Side-chain recognition between a nanobody and DDI1 homolog 2

The target, from protein DDI1 homolog 2: MGHHHHHHHHHHSSGHIEGRHMLLTVYCVRRDLSEVTFSLQVDADFELHNFRALCELESGIPAAESQIVYAERPLTDNHRSLASYGLKDGDVVILRQ

The starting binder, a nanobody: EVQLAESGGGLVEPGGSLRLSCAASGRNFKDLIMGWGRQAPGKQRELVATIFPGGEAEYVDSVKGRFTISRDNAKNTVYLQMNSLKPEDTAVYYCNARKILPGRRVERSWGQGTQVTVSS

Predicted complex (target, then binder):
Amino acid sequence: MGHHHHHHHHHHSSGHIEGRHMLLTVYCVRRDLSEVTFSLQVDADFELHNFRALCELESGIPAAESQIVYAERPLTDNHRSLASYGLKDGDVVILRQ
Amino acid sequence: EVQLAESGGGLVEPGGSLRLSCAASGRNFKDLIMGWGRQAPGKQRELVATIFPGGEAEYVDSVKGRFTISRDNAKNTVYLQMNSLKPEDTAVYYCNARKILPGRRVERSWGQGTQVTVSS
């Protein structure tokens, strides 16, 4: 599927430098209270269900059972973008089962 | 780095209760993941309860239903209510704070500990 439109020079997040991606830190706490921390570089327009899938690959927590918390609130709508929840580059989210 | 001061330990009979408190100094207490660990003689220190910034709590199986962690963000204080205490709960209890930073860095702080002894 091709693009018929080009965005030149406008919106400086074209991706060719420190582009439009967010680097998020994911702090994961497992049932035995063990912890692991990992980073994910994601597009700000990434939907929550895609983010859950990436978290599953890194943590082993099934996407269907994961709880992702940002700013003290669980993120629950799988079809909202990460940016619509207010996530920004450098932010931390908590992942638990 | 957050400085932590525990209180409330003591000697108690089996079946008794104690409430531990931990005063935290430093910035942004509400953003910290707080917890309690314990170290029994001859064992490694292990977390037994964690409370997240949003107030959700997690426990190891051995204390579920008996221990309750809570926090008061206005007072920069975390608590551990310990009920139905058993001799195997005897340990030094340590308050713990974790701040998660970008780049997968974790700043961890532990208090000096408070002794809990459960004995006849």

Residues are numbered sequentially along each chain, not by an antibody scheme. The site lies mainly on the target's strands, where Tyr27, Val29, Val92 and Ile94, with Leu33 in a loop or strand nearby, offer hydrophobic surface among charged residues such as Glu35, Glu72 and Arg96. All structures and binding effects here are computed rather than measured, and may be mistaken. Each round makes one swap in the reference, the best design so far.

The first round is Pro53Ala, in the binder's CDR2, where proline rests against the target's Ile94. In this model, the swap appears to improve binding, and it enters the reference. Alanine gives up that contact and only grazes the target's Glu72, so the contacts do not explain the gain. A less constrained backbone may help the loop settle.

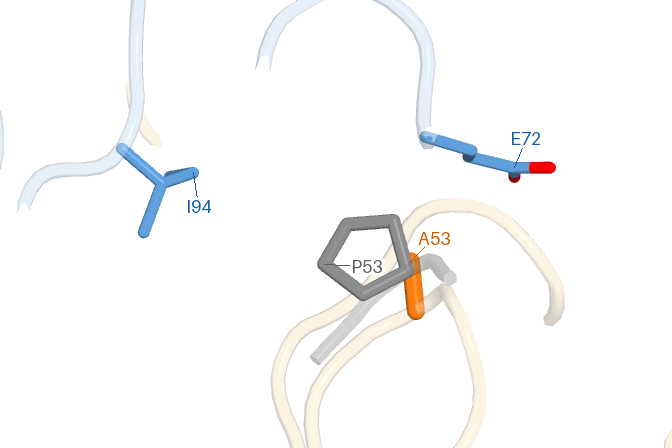
Pro53Ala near the target's Glu72 and Ile94, with the old side chain gray, the new one orange and target residues blue. Only one of the repeated predictions is pictured each time, with dashes for its possible hydrogen bonds; some don't hold up in repeat predictions, and the text doesn't count them.

Ile100Met changes a CDR3 residue that lies against the target's Tyr27 and Val92. The complex is predicted to be far looser, and isoleucine stays. No reliable binding geometry emerges. Methionine is also hydrophobic, but its longer, unbranched chain may fit this patch poorly.

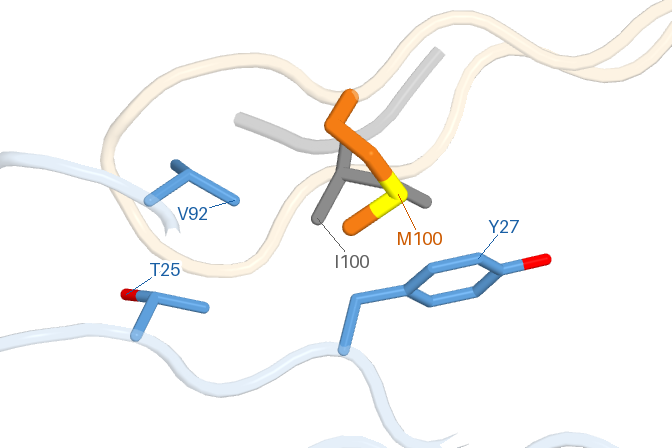
Ile100Met with the target's Thr25, Tyr27 and Val92.

Arg108Tyr replaces a CDR3 arginine that forms a salt bridge with the target's Glu35. Relative to the reference, the swap weakens the predicted association and is dropped. The binder's placement becomes uncertain, plausibly because neutral tyrosine cannot supply the charge pairing.

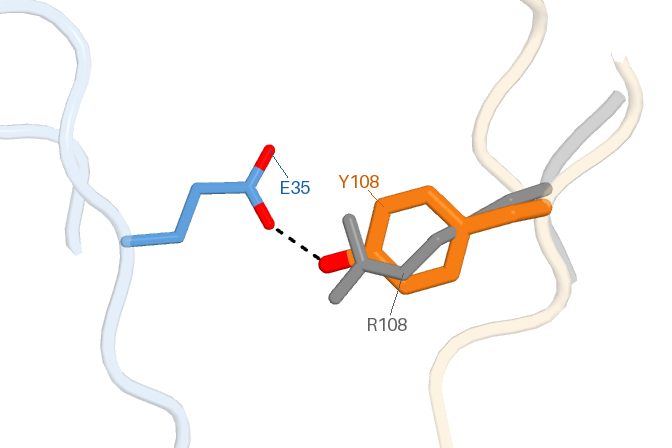
Arg108Tyr beside the target's Glu35.

Arg108Asn puts a small amide in place of the same partner of Glu35. The modelled binder appears much worse at binding, so arginine remains. There is again no dependable structure to inspect, but asparagine lacks both arginine's charge and its reach.

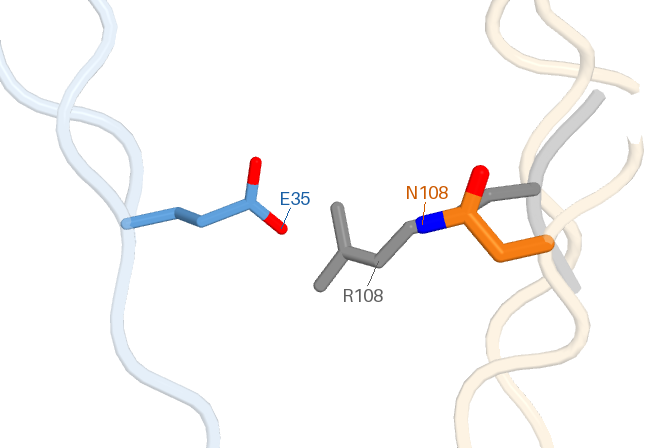
Arg108Asn beside the target's Glu35.

Asp31Tyr, in CDR1, removes a negative charge that sits close to the target's likewise negative Glu72. Binding is expected to be far looser, and the swap is rejected. The binder cannot be placed with confidence, leaving the cause open. Any relief of repulsion may be outweighed by the difficulty of housing a bulky ring.

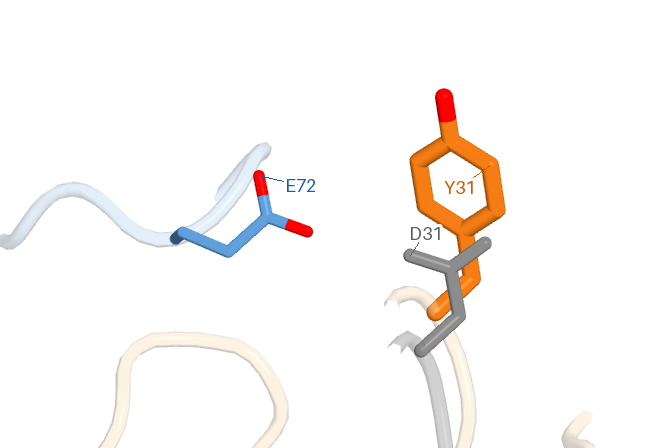
Asp31Tyr near the target's Glu72.

Gly103Lys adds a side chain where the CDR3 backbone hydrogen-bonds to the target's Thr25. The computed association is essentially unaltered, and glycine is kept. Lysine makes the same backbone bond, which suggests that the main chain does the work here.

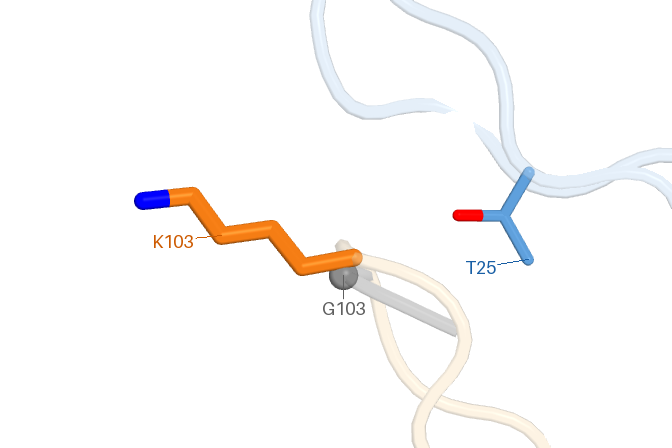
Gly103Lys with the target's Thr25.

Thr50Phe enlarges a CDR2 residue that just brushes the target's Leu33. In the model, binding appears to suffer greatly, and the reference stands. No trustworthy arrangement of the complex is found. A phenyl ring may need more room than this position offers, even with a hydrophobic neighbor.

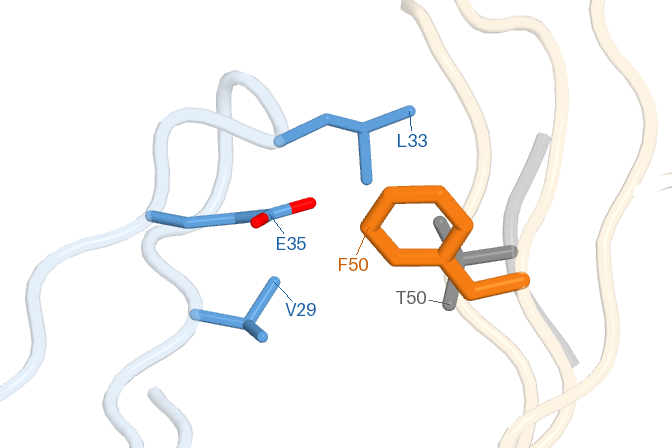
Thr50Phe with the target's Val29, Leu33 and Glu35.

Ile100Val trims one carbon from the binder residue lying on the target's Tyr27 and Val92. The prediction is a tighter complex, and valine joins the reference. Both contacts survive. Taken with the methionine result, this suggests that the patch prefers a short, branched side chain.

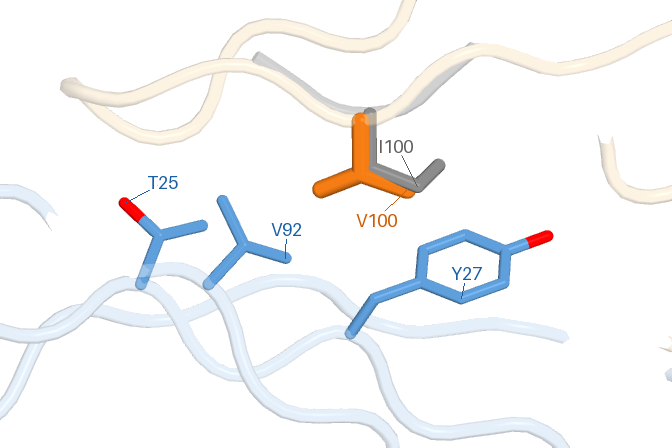
Ile100Val with the target's Thr25, Tyr27 and Val92.

Glu58Met alters a CDR2 glutamate that paired with the target's Arg96 in the starting design but now makes only glancing contact with Leu33. The swap greatly strengthens the predicted association and is carried forward. Methionine nestles against the target's Val29, Leu33 and Arg96. The likely reason is that a flexible nonpolar chain covers two hydrophobic residues, and perhaps the arginine's hydrocarbon stem, without the cost of stripping water from a charge.

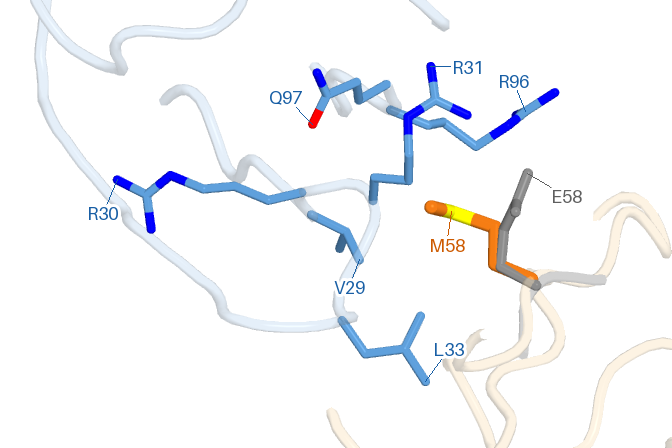
Glu58Met with the target's Val29, Leu33, Arg96 and their neighbors.

Lys30Arg exchanges positive side chains in CDR1, at the fringe of the target's Glu72. The modelled binder appears no better or worse at binding, so lysine stays. Arginine's contact is just as faint, probably too faint for the kind of charged group to matter.

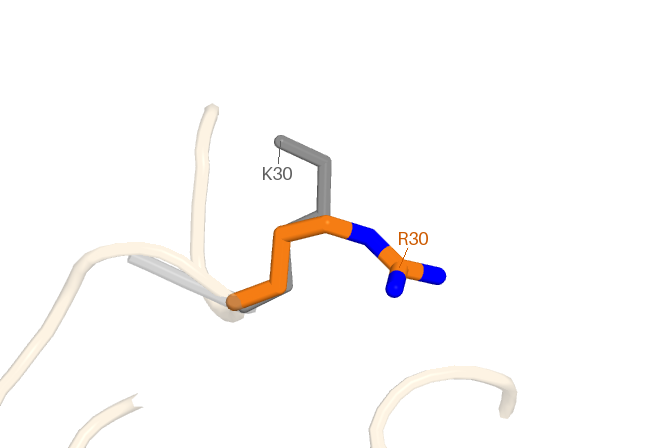
Lys30Arg, with no target residue close enough to be drawn.

Arg108Tyr returns, now in a reference carrying Val100 and Met58, where arginine still bridges to the target's Glu35. The complex is predicted to be looser, and the swap is set aside. This time tyrosine can be seen lying against Glu35 and hydrogen-bonding to it. A neutral hydrogen bond seems an incomplete substitute for the salt bridge.

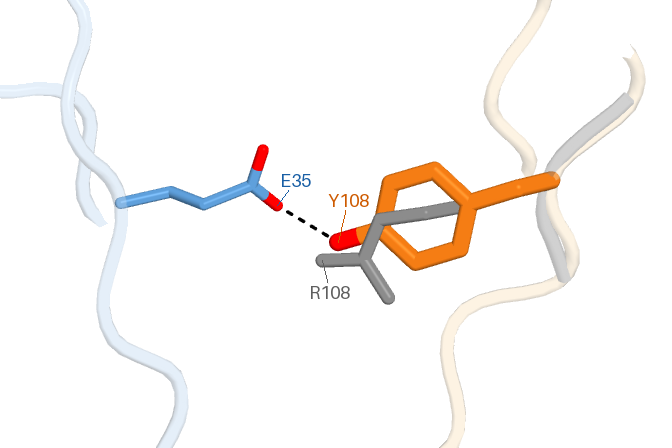
Arg108Tyr in the updated reference, beside the target's Glu35.

Pro102Val changes a CDR3 proline that lightly touches the target's Thr25, Gly90 and Val92. The computed association weakens, and proline is retained. Valine keeps those light contacts, but the binder's Arg104 loses its backbone hydrogen bond to Thr25. Proline's ring may therefore serve to hold the loop in shape.

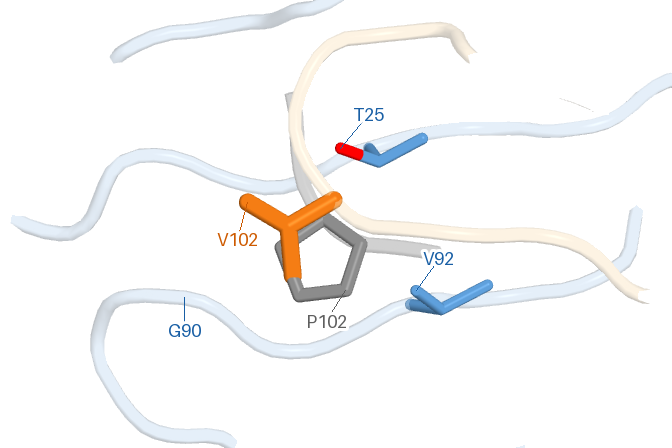
Pro102Val with the target's Thr25, Gly90 and Val92.

Gly103Arg revisits the binder glycine whose backbone bonds to the target's Thr25. In this model, binding appears about the same, and the reference is unchanged. The bond persists, as it does with lysine, so a long positive side chain seems tolerated but unrewarded.

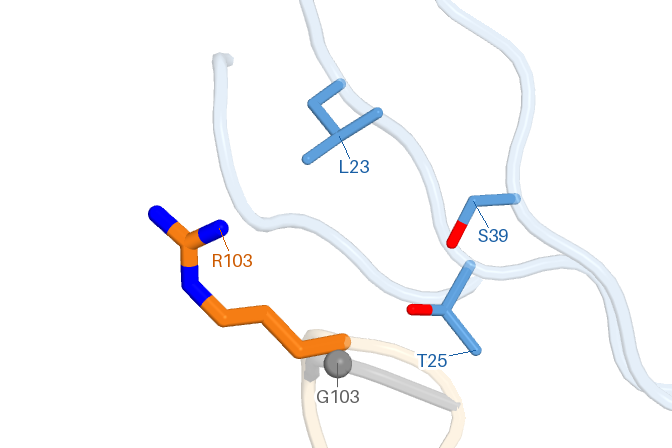
Gly103Arg with the target's Leu23, Thr25 and Ser39.

Met58Thr shortens the binder side chain that spans the target's Val29, Leu33 and Arg96. A far looser complex is expected, and methionine stays. Threonine manages only a slight touch on Leu33, much as glutamate did. The comparison suggests that removing the charge is not enough, and that nonpolar reach is what counts.

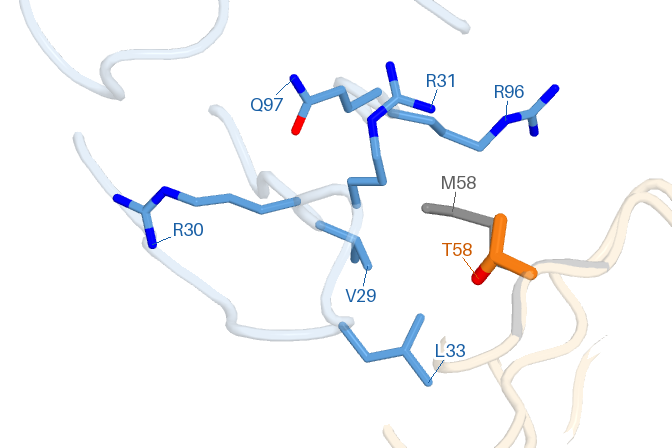
Met58Thr with the target's Val29, Leu33, Arg96 and their neighbors.

Tyr59Phe removes a hydroxyl from a CDR2 residue that skims the target's Arg31 and Leu33. The predicted association hardly changes, and tyrosine is kept. Phenylalanine skims the same pair, implying that the hydroxyl contributes little.

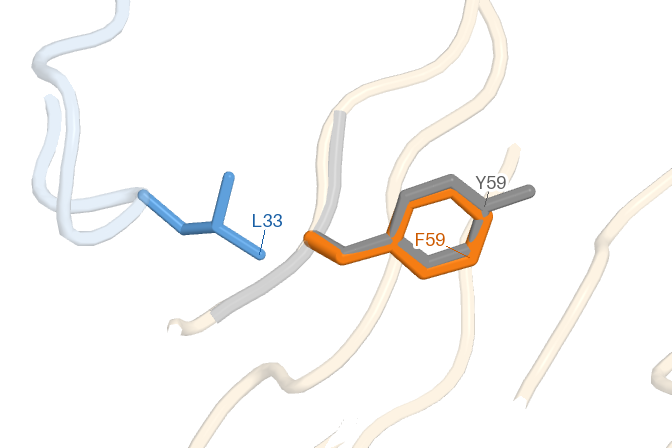
Tyr59Phe near the target's Leu33.

Tyr59Asp replaces that same lightly engaged ring with a small acid. The modelled binder again appears to bind about equally well, and the swap is not adopted. Aspartate keeps the marginal contacts and forms no salt bridge with the target's Arg31. This side chain probably lies outside the working interface.

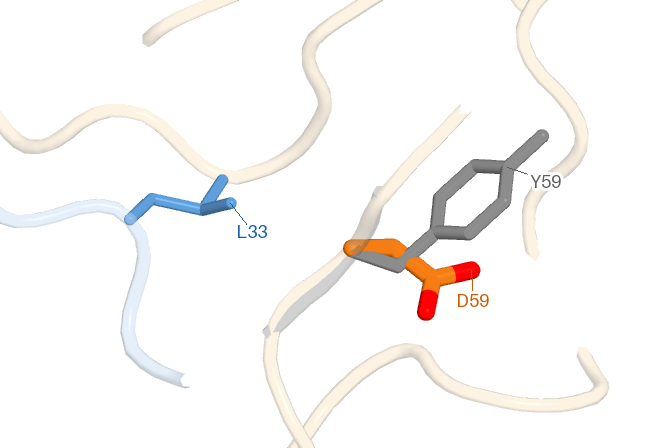
Tyr59Asp near the target's Leu33.

Arg104Asp reverses the charge of a CDR3 residue that lies across the target's Thr37, Phe38 and Ser39 and makes a backbone hydrogen bond to Thr25. Predicted binding is indistinguishable from that of the reference, which keeps arginine. Aspartate loses Thr25 and Thr37, stays against Phe38 and Ser39, and hydrogen-bonds to both the side chain and backbone of Ser39. The gains and losses may roughly cancel.

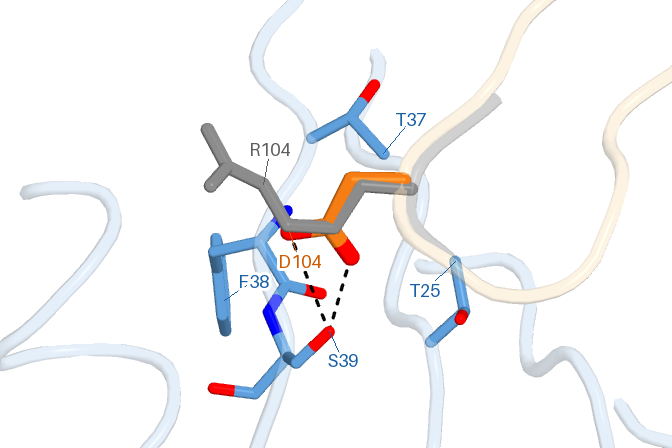
Arg104Asp with the target's Thr25, Thr37, Phe38 and Ser39.

The best design combines Pro53Ala, Ile100Val and Glu58Met. It is predicted to bind far better than the starting nanobody, through a confidently modelled interface.

Its sequence: EVQLAESGGGLVEPGGSLRLSCAASGRNFKDLIMGWGRQAPGKQRELVATIFAGGEAMYVDSVKGRFTISRDNAKNTVYLQMNSLKPEDTAVYYCNARKVLPGRRVERSWGQGTQVTVSS

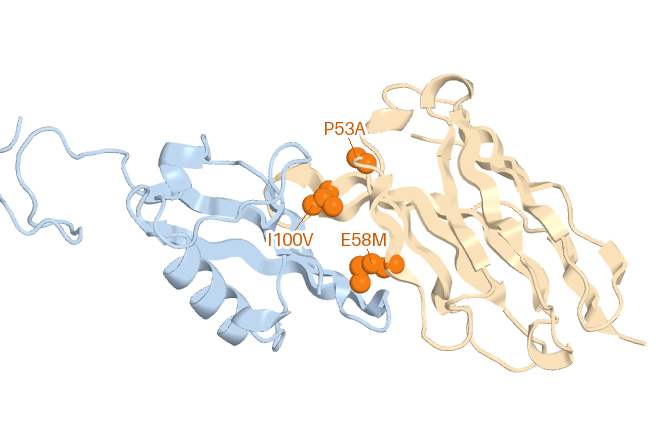
The final complex, with the target pale blue, the binder pale orange and side chains that differ from the start as orange spheres.

The predictions favor nonpolar side chains of the right shape on this target's hydrophobic patches. Binder position 58 needs the reach of methionine to cover the target's Val29, Leu33 and Arg96, while position 100 does best with compact valine on Tyr27 and Val92. Alanine is preferred to proline at 53. The binder's Phe52, on Val29, Ile94 and Arg96, and Glu56, paired with Arg96, also form part of the modelled interface, though neither is varied here.

The target's Glu35 appears to want a positive partner, supplied by the binder's Arg108 alongside the untested Arg98. Proline at 102 seems to support the CDR3 backbone against the target's Thr25. Binder positions 30, 59, 103 and 104 accept the swaps tried without predicted benefit. The predictions argue against aromatic bulk at 31 or 50, methionine at 100, a short polar residue at 58, and giving up the charge at 108.